# Antibody Fv design against an Aquirhabdus glutaredoxin family protein

Target, a glutaredoxin family protein from Aquirhabdus: MTWILYATQGCHLCENATLLLQQLAMARFVDWYHQDIIDLAQEETERLGLFIPVLKIKHEEHHWPFSLVELIQWHQEQHQTAVQIPSEILKSTD

Starting Fv, numbered sequentially along each chain: VH: QVQLQQSGPDVVRPGVSVKISCKGSGYDLTYAYFHWVKQSHAKSLEWIGVIYANTGLTKYNQKFKGKAAITVDKSSSTAYLELARLTSEDSAIYYCASLDVLSGEEYWGQGTSVTVSS VL: DIVLTQSPATLSVTPGDSVSLSCRASQTVNDKLHWYQQKSHESPRLLIKYVSMLQSGIPSRFSGSGSGTDFTLSINSVETEDFGMYFCQQGSGLTDTFGAGTKLELK

In silico complex, binder last:
């Protein structure tokens, strides 16, 4: 699952978010990329521009501030969700 | 004073397996990720895989799926690499490396030589 | 897989020389390009991550540059302790890859 950091050039807080993601990505579990909001449709640029940096994980948007501990926790939750098949189904196949 | 101490060299026959250990000391394992890297003939390095010590979650290089198994024992602060059905192509030095994600510090073990000989 | 081609394979220099080591990727690595040093009989050591971020404890004579597919490790005024192998590594895909390395040796 690839994470998206919505950001733009000249955004100081976006630089802070980038450093955290780079540090986590050295663990090789998280893949992520920058999405410059200026390259989006104008409605999305305007919407996200109020909140950048914004980290999108699957269907959820997380607004700054967020910490490296939170990033690790979100990574763990993402993997737990991907492995968790409804318990009724797992019990029948056990 | 972080140290990663790997098990000693192994000389083995083809077809058997070997298990290499990597014991960490001097740091908190809560957010530690252990990597394994192969170096054959002092040539290019190959990443084998990673384990998150806290949960045991693993990720492997596709090339090593079915060849390598990575585990961790949190109580002893020790990561393990098991290599199965060894061939001469598996002869190499195997390194463990630990990334502490919170500090960003990366530590390397001294390497473990594996020699597969008939 | 992304192939990293390092050149030259061997670089023979005298201490005090300034040198550049090249790493070329077969496709963009989105600046997820790192440099390692390995001295004789030692484990690899991370020098630079994300193209240009010098790691703690690494001398300032080391620097990194480049983008996209072309990357350079520069050593300003080589010291005798710098001789050894230098590897680039990329992490932009599902599988990390390393270059074959450049050997930095005494002329």
């Amino acid at each position: 699952m690839t994470w998206i950091l919505y950001a733009t050039q000249g955004c100081h807080l976006c630089e802070n978010a980038t450093l955290l993601l780079q540090q986590l990505a050295m663990a090789r579990f998280v893949d992520w990329y920058h999405q410059d909001i200026i390259d989006l449709a104008q409605e999305e640029t305007e919407r996200l521009g109020l909140f950048i940096p914004v980290l999108k994980i699957k269907h959820e948007e997380h607004h700054w501030p967020f910490s490296l501990v939170e990033l690790i926790q979100w990574h763990q939750e993402q993997h737990q969700t991907a492995v968790q098949i409804p318990s009724e189904i797992l019990k029948s196949t056990d | 004073q972080v140290q990663l101490q790997q098990s000693g060299p192994d000389v083995v026959r083809p077809g058997v397996s070997v298990k290499i250990s990597c014991k960490g000391s001097g740091y908190d394992l809560t957010y530690a990720y252990f990597h394994w890297v192969k170096q054959s003939h002092a040539k290019s390095l190959e990443w084998i895989g990673v384990i998150y010590a806290n949960t045991g979650l693993t990720k492997y290089n596709q090339k090593f799926k079915g060849k390598a198994a990575i585990t961790v024992d949190k109580s002893s602060s020790t990561a393990y690499l098991e290599l199965a059905r060894l061939t001469s192509e598996d002869s190499a030095i195997y390194y463990c490396a630990s990334l502490d994600v919170l500090s960003g510090e990366e530590y390397w073990g001294q390497g473990t030589s594996v020699t597969v000989s008939s | 897989d992304i192939v990293l081609t390092q050149s030259p394979a061997t670089l023979s220099v005298t201490p005090g020389d300034s040198v550049s080591l090249s790493c070329r990727a077969s496709q963009t690595v989105n600046d997820k390009l790192h440099w390692y040093q390995q001295k004789s009989h030692e484990s690899p050591r991370l020098l630079i991550k994300y193209v240009s971020m010098l790691q703690s404890g690494i001398p300032s004579r080391f620097s990194g540059s480049g983008s996209g597919t072309d990357f350079t490790l520069s050593i300003n005024s080589v010291e005798t302790e710098d001789f050894g192998m230098y590897f680039c590594q990329q992490g932009s895909g599902l599988t990390d890859t390393f270059g074959a390395g450049t050997k930095l040796e005494l002329k």

All structures and binding outcomes here are computed predictions, and none comes from an experiment.

Round 1. The substitution VH V101S alters a CDR-H3 valine that packs against target L24 and I72 and hydrogen-bonds through its backbone to target Q23. With serine present, the binder's hold is predicted to loosen greatly, so the starting design remains the baseline. No reliable pose emerges. Serine is probably too small and polar to cover this nonpolar patch.

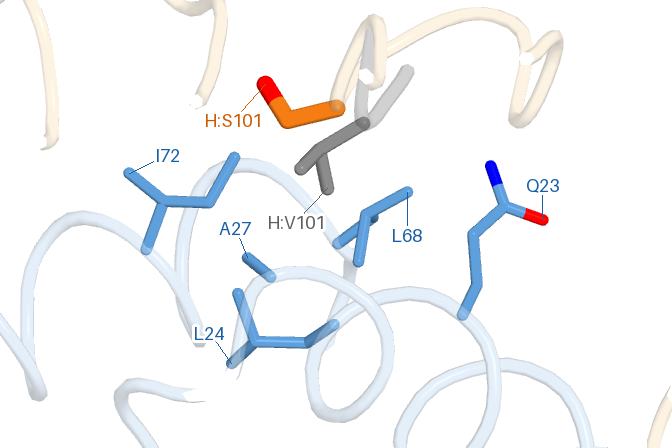
VH V101S overlaid near target Q23, L24 and I72, with the old side chain gray, the new one orange and target residues blue. Only one of the repeated predictions is pictured each time, with dashes for its possible hydrogen bonds; a bond that most other predictions lack is treated as absent in the text.

Round 2. VH Y31L and VH L102D enter together. The CDR-H1 tyrosine rests on target V69 and I72, while the CDR-H3 leucine touches target L68 and makes a backbone hydrogen bond to target Q23. The pair is predicted to reduce affinity sharply and is dropped. The model cannot place this variant with confidence. A charge against target L68 could be costly, but the two effects cannot be separated.

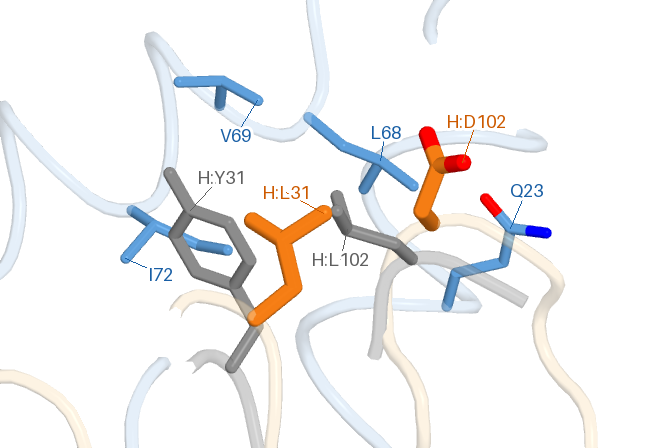
VH Y31L and L102D with target Q23, L68, V69 and I72.

Round 3. VL Y50S replaces a CDR-L2 tyrosine that lies against target Q22 and M26 and hydrogen-bonds to the Q22 backbone. Modelled engagement fades markedly, and the tyrosine stays. The pose is again uncertain. Serine keeps a hydroxyl but presumably lacks the reach and surface that the ring supplies.

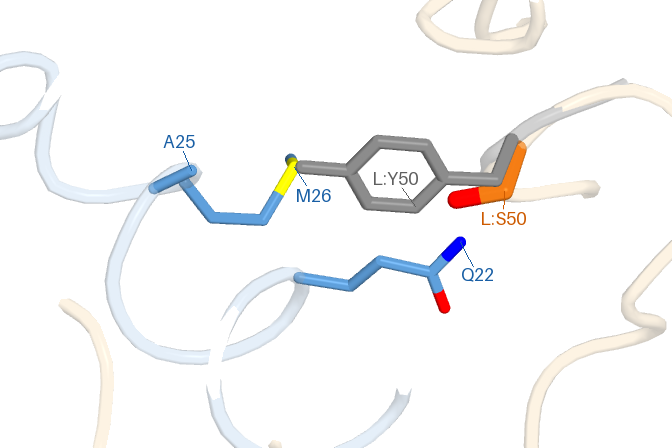
VL Y50S overlaid near target Q22, A25 and M26.

Round 4. VH L99F is combined with VL L94D. The first leucine, in CDR-H3, packs on target M26 and A27; the second, in CDR-L3, has no consistent contact. With both substitutions, the hold is predicted to tighten, and this variant becomes the baseline. VH F99 keeps the same partners, and VH N54 gains a hydrogen bond to target Q76. VL D94 sits near the like-charged target D31, which loses its salt bridge to VL K32. Fuller packing by the ring may outweigh that repulsion, though neither substitution is tested alone.

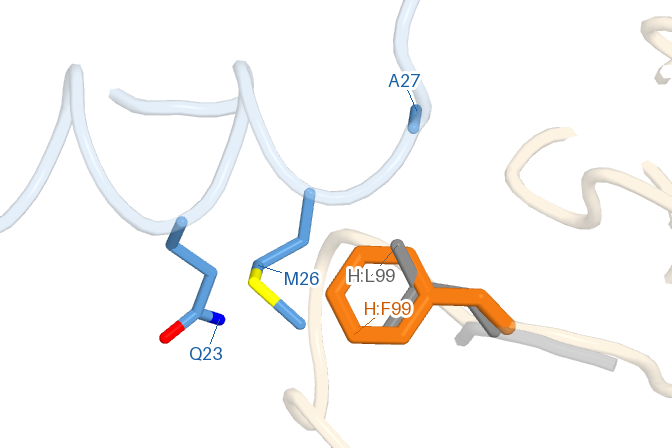
VH L99F with target Q23, M26 and A27.

Round 5. VH L57E changes a CDR-H2 leucine that touches target F29 and H79. The change is computed to be roughly affinity-neutral and is not retained. Glutamate preserves both contacts and adds a hydrogen bond to target H79, while the bond from VH N54 to target Q76 disappears. The gain and loss may offset each other.

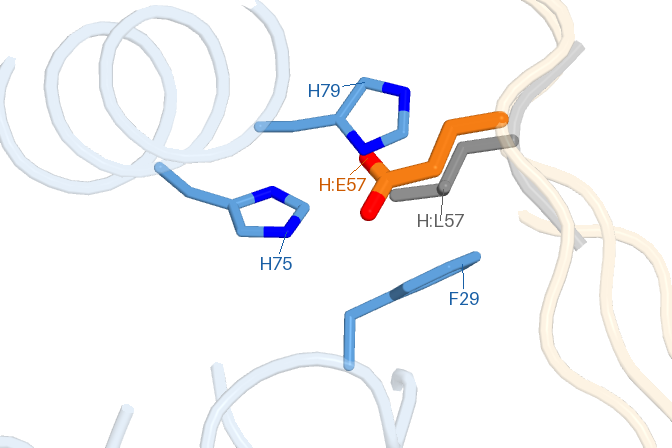
VH L57E with target F29, H75 and H79.

Round 6. VH V101W puts tryptophan in place of the valine against target L24 and I72. Predicted engagement falls steeply, leaving the baseline unchanged. No dependable pose is found. Since both serine and tryptophan fare poorly, the site seems to need a compact nonpolar group, with little room for extra bulk.

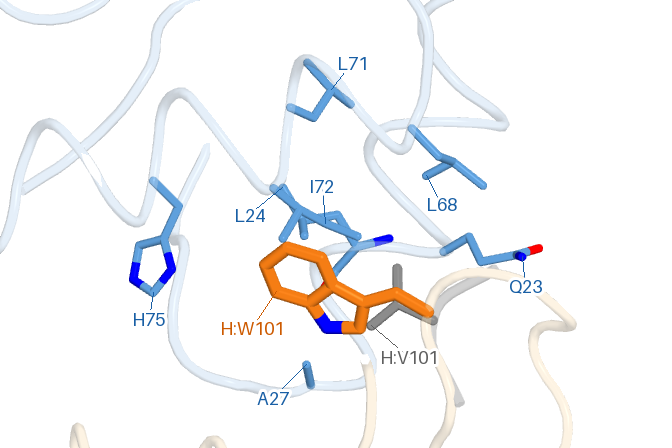
VH V101W overlaid near target Q23, L24, A27, L68 and I72.

Round 7. VH Y33M accompanies VH G104T. The CDR-H1 tyrosine packs on target A27 and F29, and the CDR-H3 glycine only grazes target Q23. With these in place, the hold is expected to loosen drastically, and both are discarded. The variant has no trustworthy pose. Losing the aromatic ring could weaken packing, and replacing glycine could strain the loop, but either might be responsible.

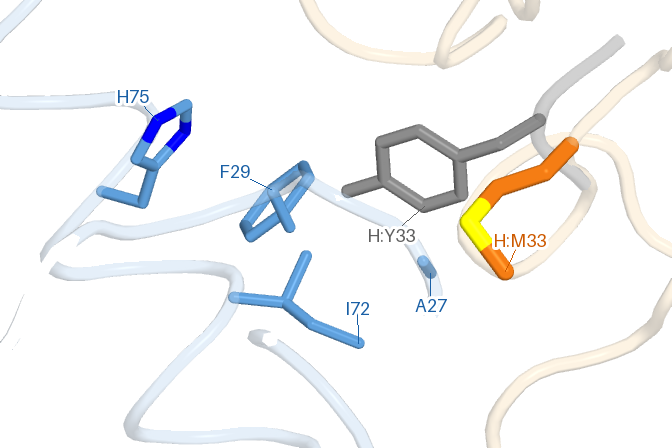
VH Y33M with target A27, F29, I72 and H75.

Round 8. VH F99H exchanges the ring lying on target M26 and A27 for a smaller, polar one. This is predicted to reduce affinity, so phenylalanine stays. Histidine keeps both contacts and even adds a hydrogen bond to the target Q23 backbone. Nonpolar surface appears to be worth more here than that bond, perhaps because burying histidine means stripping away its water.

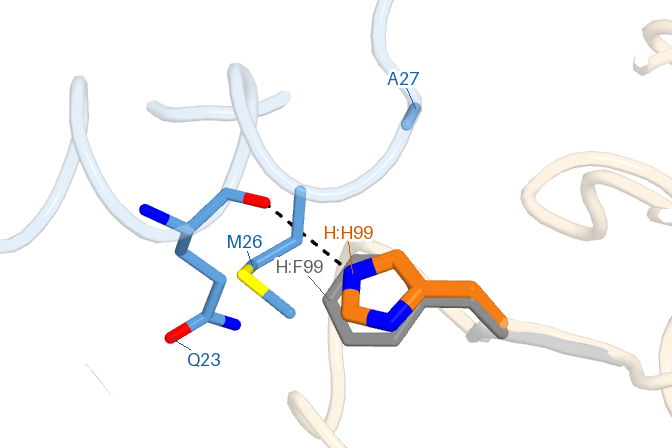
VH F99H overlaid with target Q23, M26 and A27.

Round 9. VL Y50M substitutes methionine for the tyrosine on target Q22 and M26. Engagement is predicted to weaken greatly, and the baseline stands. Methionine touches both residues but cannot supply the hydrogen bond to the target Q22 backbone. VH F99 also loses target A27, and VH N54 its bond to target Q76, suggesting that the tyrosine helps seat the whole Fv.

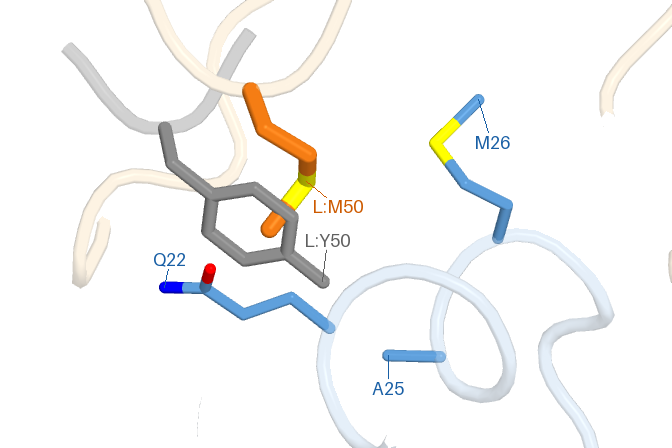
VL Y50M with target Q22, A25 and M26.

Round 10. VL Y50V tries a short, branched side chain at the same target Q22 and M26 site. With valine, the modelled hold loosens severely, and tyrosine is kept. The packing partners remain, but the backbone hydrogen bond is gone and the pose shifts. VL K32 regains its salt bridge to target D31, while VH N54 loses its bond to target Q76. The three replacements together suggest a need for a ring that both packs and holds a hydroxyl within reach of the backbone.

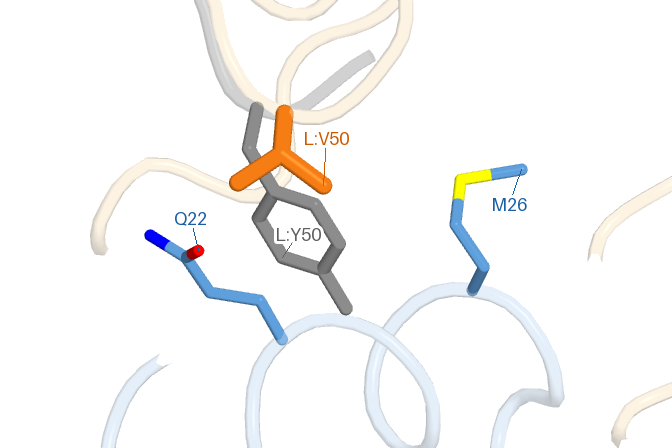
VL Y50V overlaid with target Q22 and M26.

Round 11. VH S103K lengthens a CDR-H3 residue that only brushes target Q23. The substitution is predicted to be about neutral for affinity and is not carried forward. Lysine makes equally little contact, so its charge probably faces solvent.

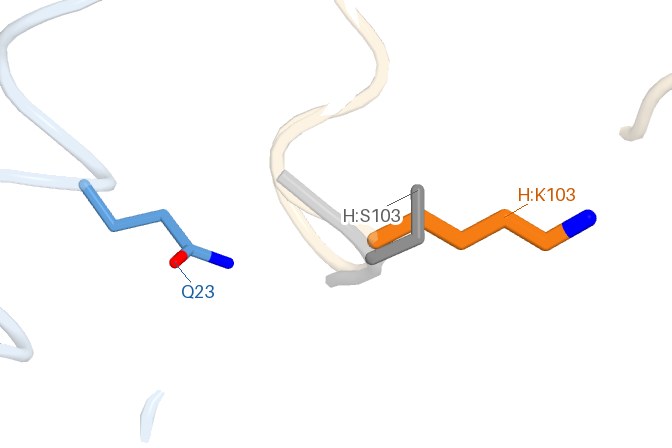
VH S103K with target Q23.

Round 12. VH V50L enlarges a CDR-H2 valine that packs on target F29. Computed engagement declines, and valine remains. Leucine contacts target R28 instead, VH K59 also loses its packing on target F29, and VL M53 picks up target L19. The longer side chain seems to disturb the fit around the target's phenylalanine.

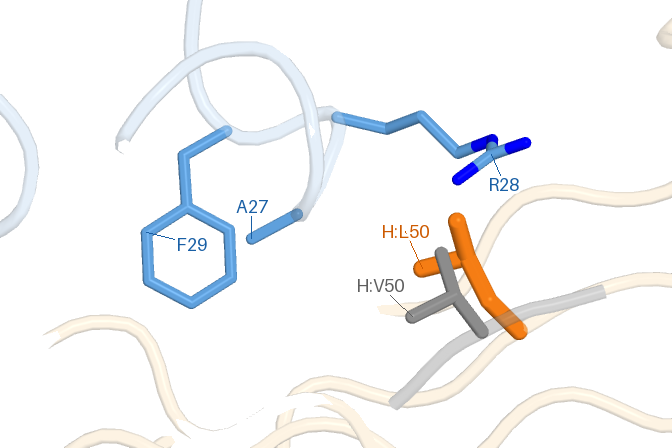
VH V50L with target A27, R28 and F29.

Round 13. VH Y31R replaces a tyrosine that, in the current baseline, packs on target I72. With arginine, the predicted hold stays about the same, and the baseline does not change. Arginine merely skims target V69, so the ring's contact appears dispensable. This makes VH L102D the likelier cause of the round 2 result, without proving it.

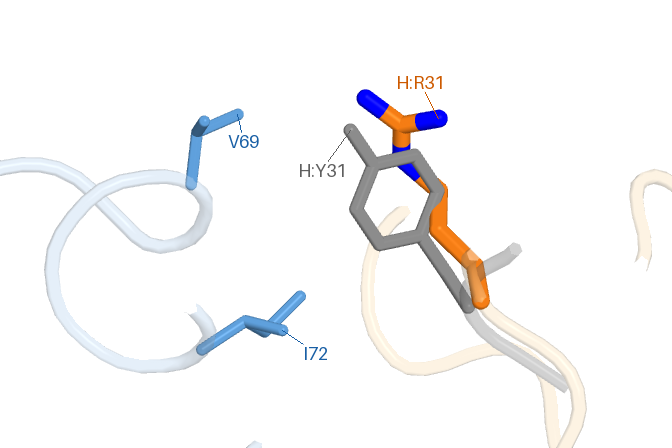
VH Y31R with target V69 and I72.

Round 14. VH L57Y is paired with VL D94Y. The leucine touches target F29 and H79, and the aspartate lies near target D31. The combination is predicted to lower affinity and is set aside. VH Y57 keeps both partners, while VL Y94 finds no lasting contact. The salt bridge from VL K32 to target D31 returns, and the bond from VH N54 to target Q76 is lost. Relieving the charge repulsion is apparently not enough, and the contacts do not reveal which tyrosine is costly.

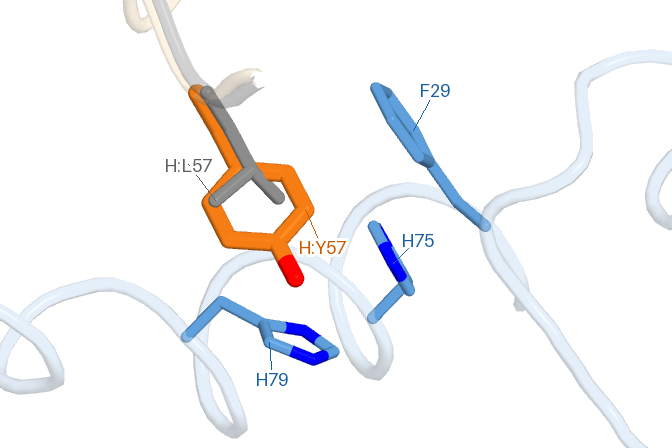
VH L57Y with target F29, H75 and H79.

Round 15. VH Y52D shortens a CDR-H2 residue that packs on target F29 and Q76 and hydrogen-bonds to the latter. Engagement is predicted to strengthen, giving a new baseline. Aspartate still touches target F29 and bonds to target Q76, although its packing on Q76 and the VH N54 bond both lapse. A compact hydrogen-bond acceptor may fit better beside the glutamine, but the contacts alone do not explain the gain.

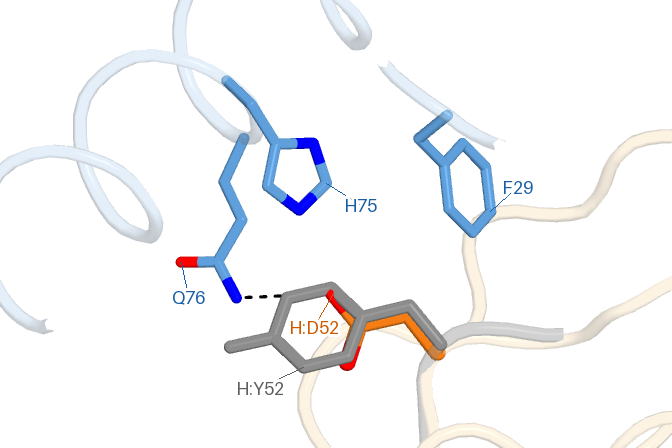
VH Y52D overlaid with target F29, H75 and Q76.

Round 16. VL G91F adds a side chain at a CDR-L3 position with no regular target contact. With phenylalanine present, the hold is predicted to tighten, and the substitution is kept. The ring packs on target M26 and R28, probably filling space that glycine leaves empty. Contact with target R28 is redistributed: VH V50 gains packing there, while VH W47 and VL D96 lose theirs, though VL D96 keeps its salt bridge. VH N54 now both packs on and bonds to target Q76.

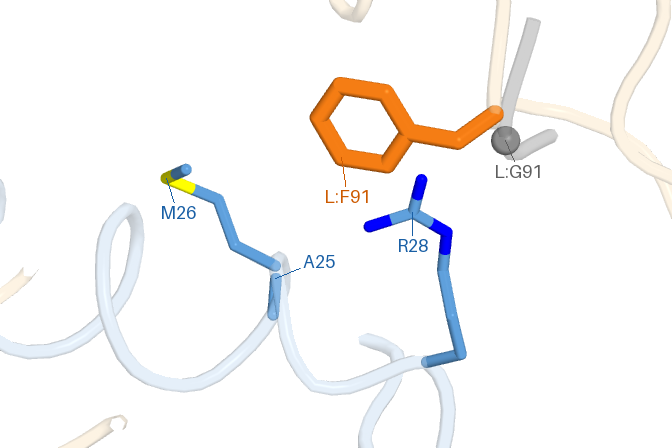
VL G91F with target A25, M26 and R28.

The best design carries VH Y52D, VH L99F, VL G91F and VL L94D. Its interface is modelled with confidence, and it is predicted to bind far better than the starting Fv.

Final sequence: VH: QVQLQQSGPDVVRPGVSVKISCKGSGYDLTYAYFHWVKQSHAKSLEWIGVIDANTGLTKYNQKFKGKAAITVDKSSSTAYLELARLTSEDSAIYYCASFDVLSGEEYWGQGTSVTVSS VL: DIVLTQSPATLSVTPGDSVSLSCRASQTVNDKLHWYQQKSHESPRLLIKYVSMLQSGIPSRFSGSGSGTDFTLSINSVETEDFGMYFCQQFSGDTDTFGAGTKLELK

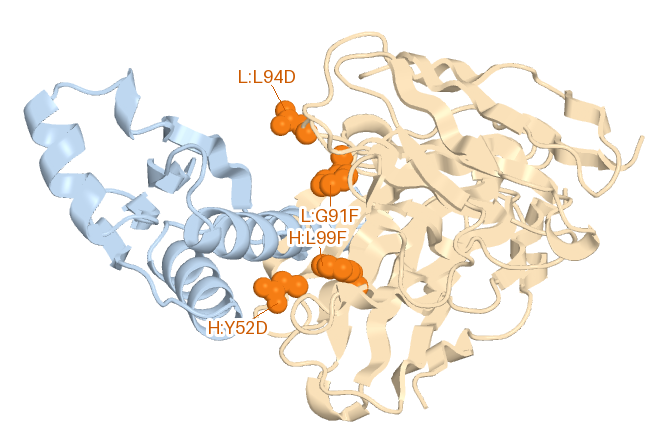
The final complex, with the target pale blue, the binder pale orange and side chains that differ from the start as orange spheres.

The predictions favor close nonpolar packing on the target's Q22–A27 helical stretch and the R28–F29 loop that follows. Around target M26, they favor phenylalanine at VH 99 and VL 91, plus a tyrosine at VL 50 that bonds to the target Q22 backbone. CDR-H3 is best served by a compact valine at VH 101, against target L24 and I72, and probably by leucine at VH 102, against target L68, with both backbones bonding to target Q23.

At target F29, the predictions favor valine at VH 50 and, less certainly, tyrosine at VH 33. The favored design places polar groups at specific partners: VH D52 and N54 at target Q76, and VL D96 at target R28. VH 31, 57 and 103 each tolerate a charged residue without predicted benefit. The changes to avoid are serine or tryptophan at VH 101, loss of the VL 50 tyrosine, a longer side chain at VH 50, and trading nonpolar surface for a hydrogen bond at VH 99.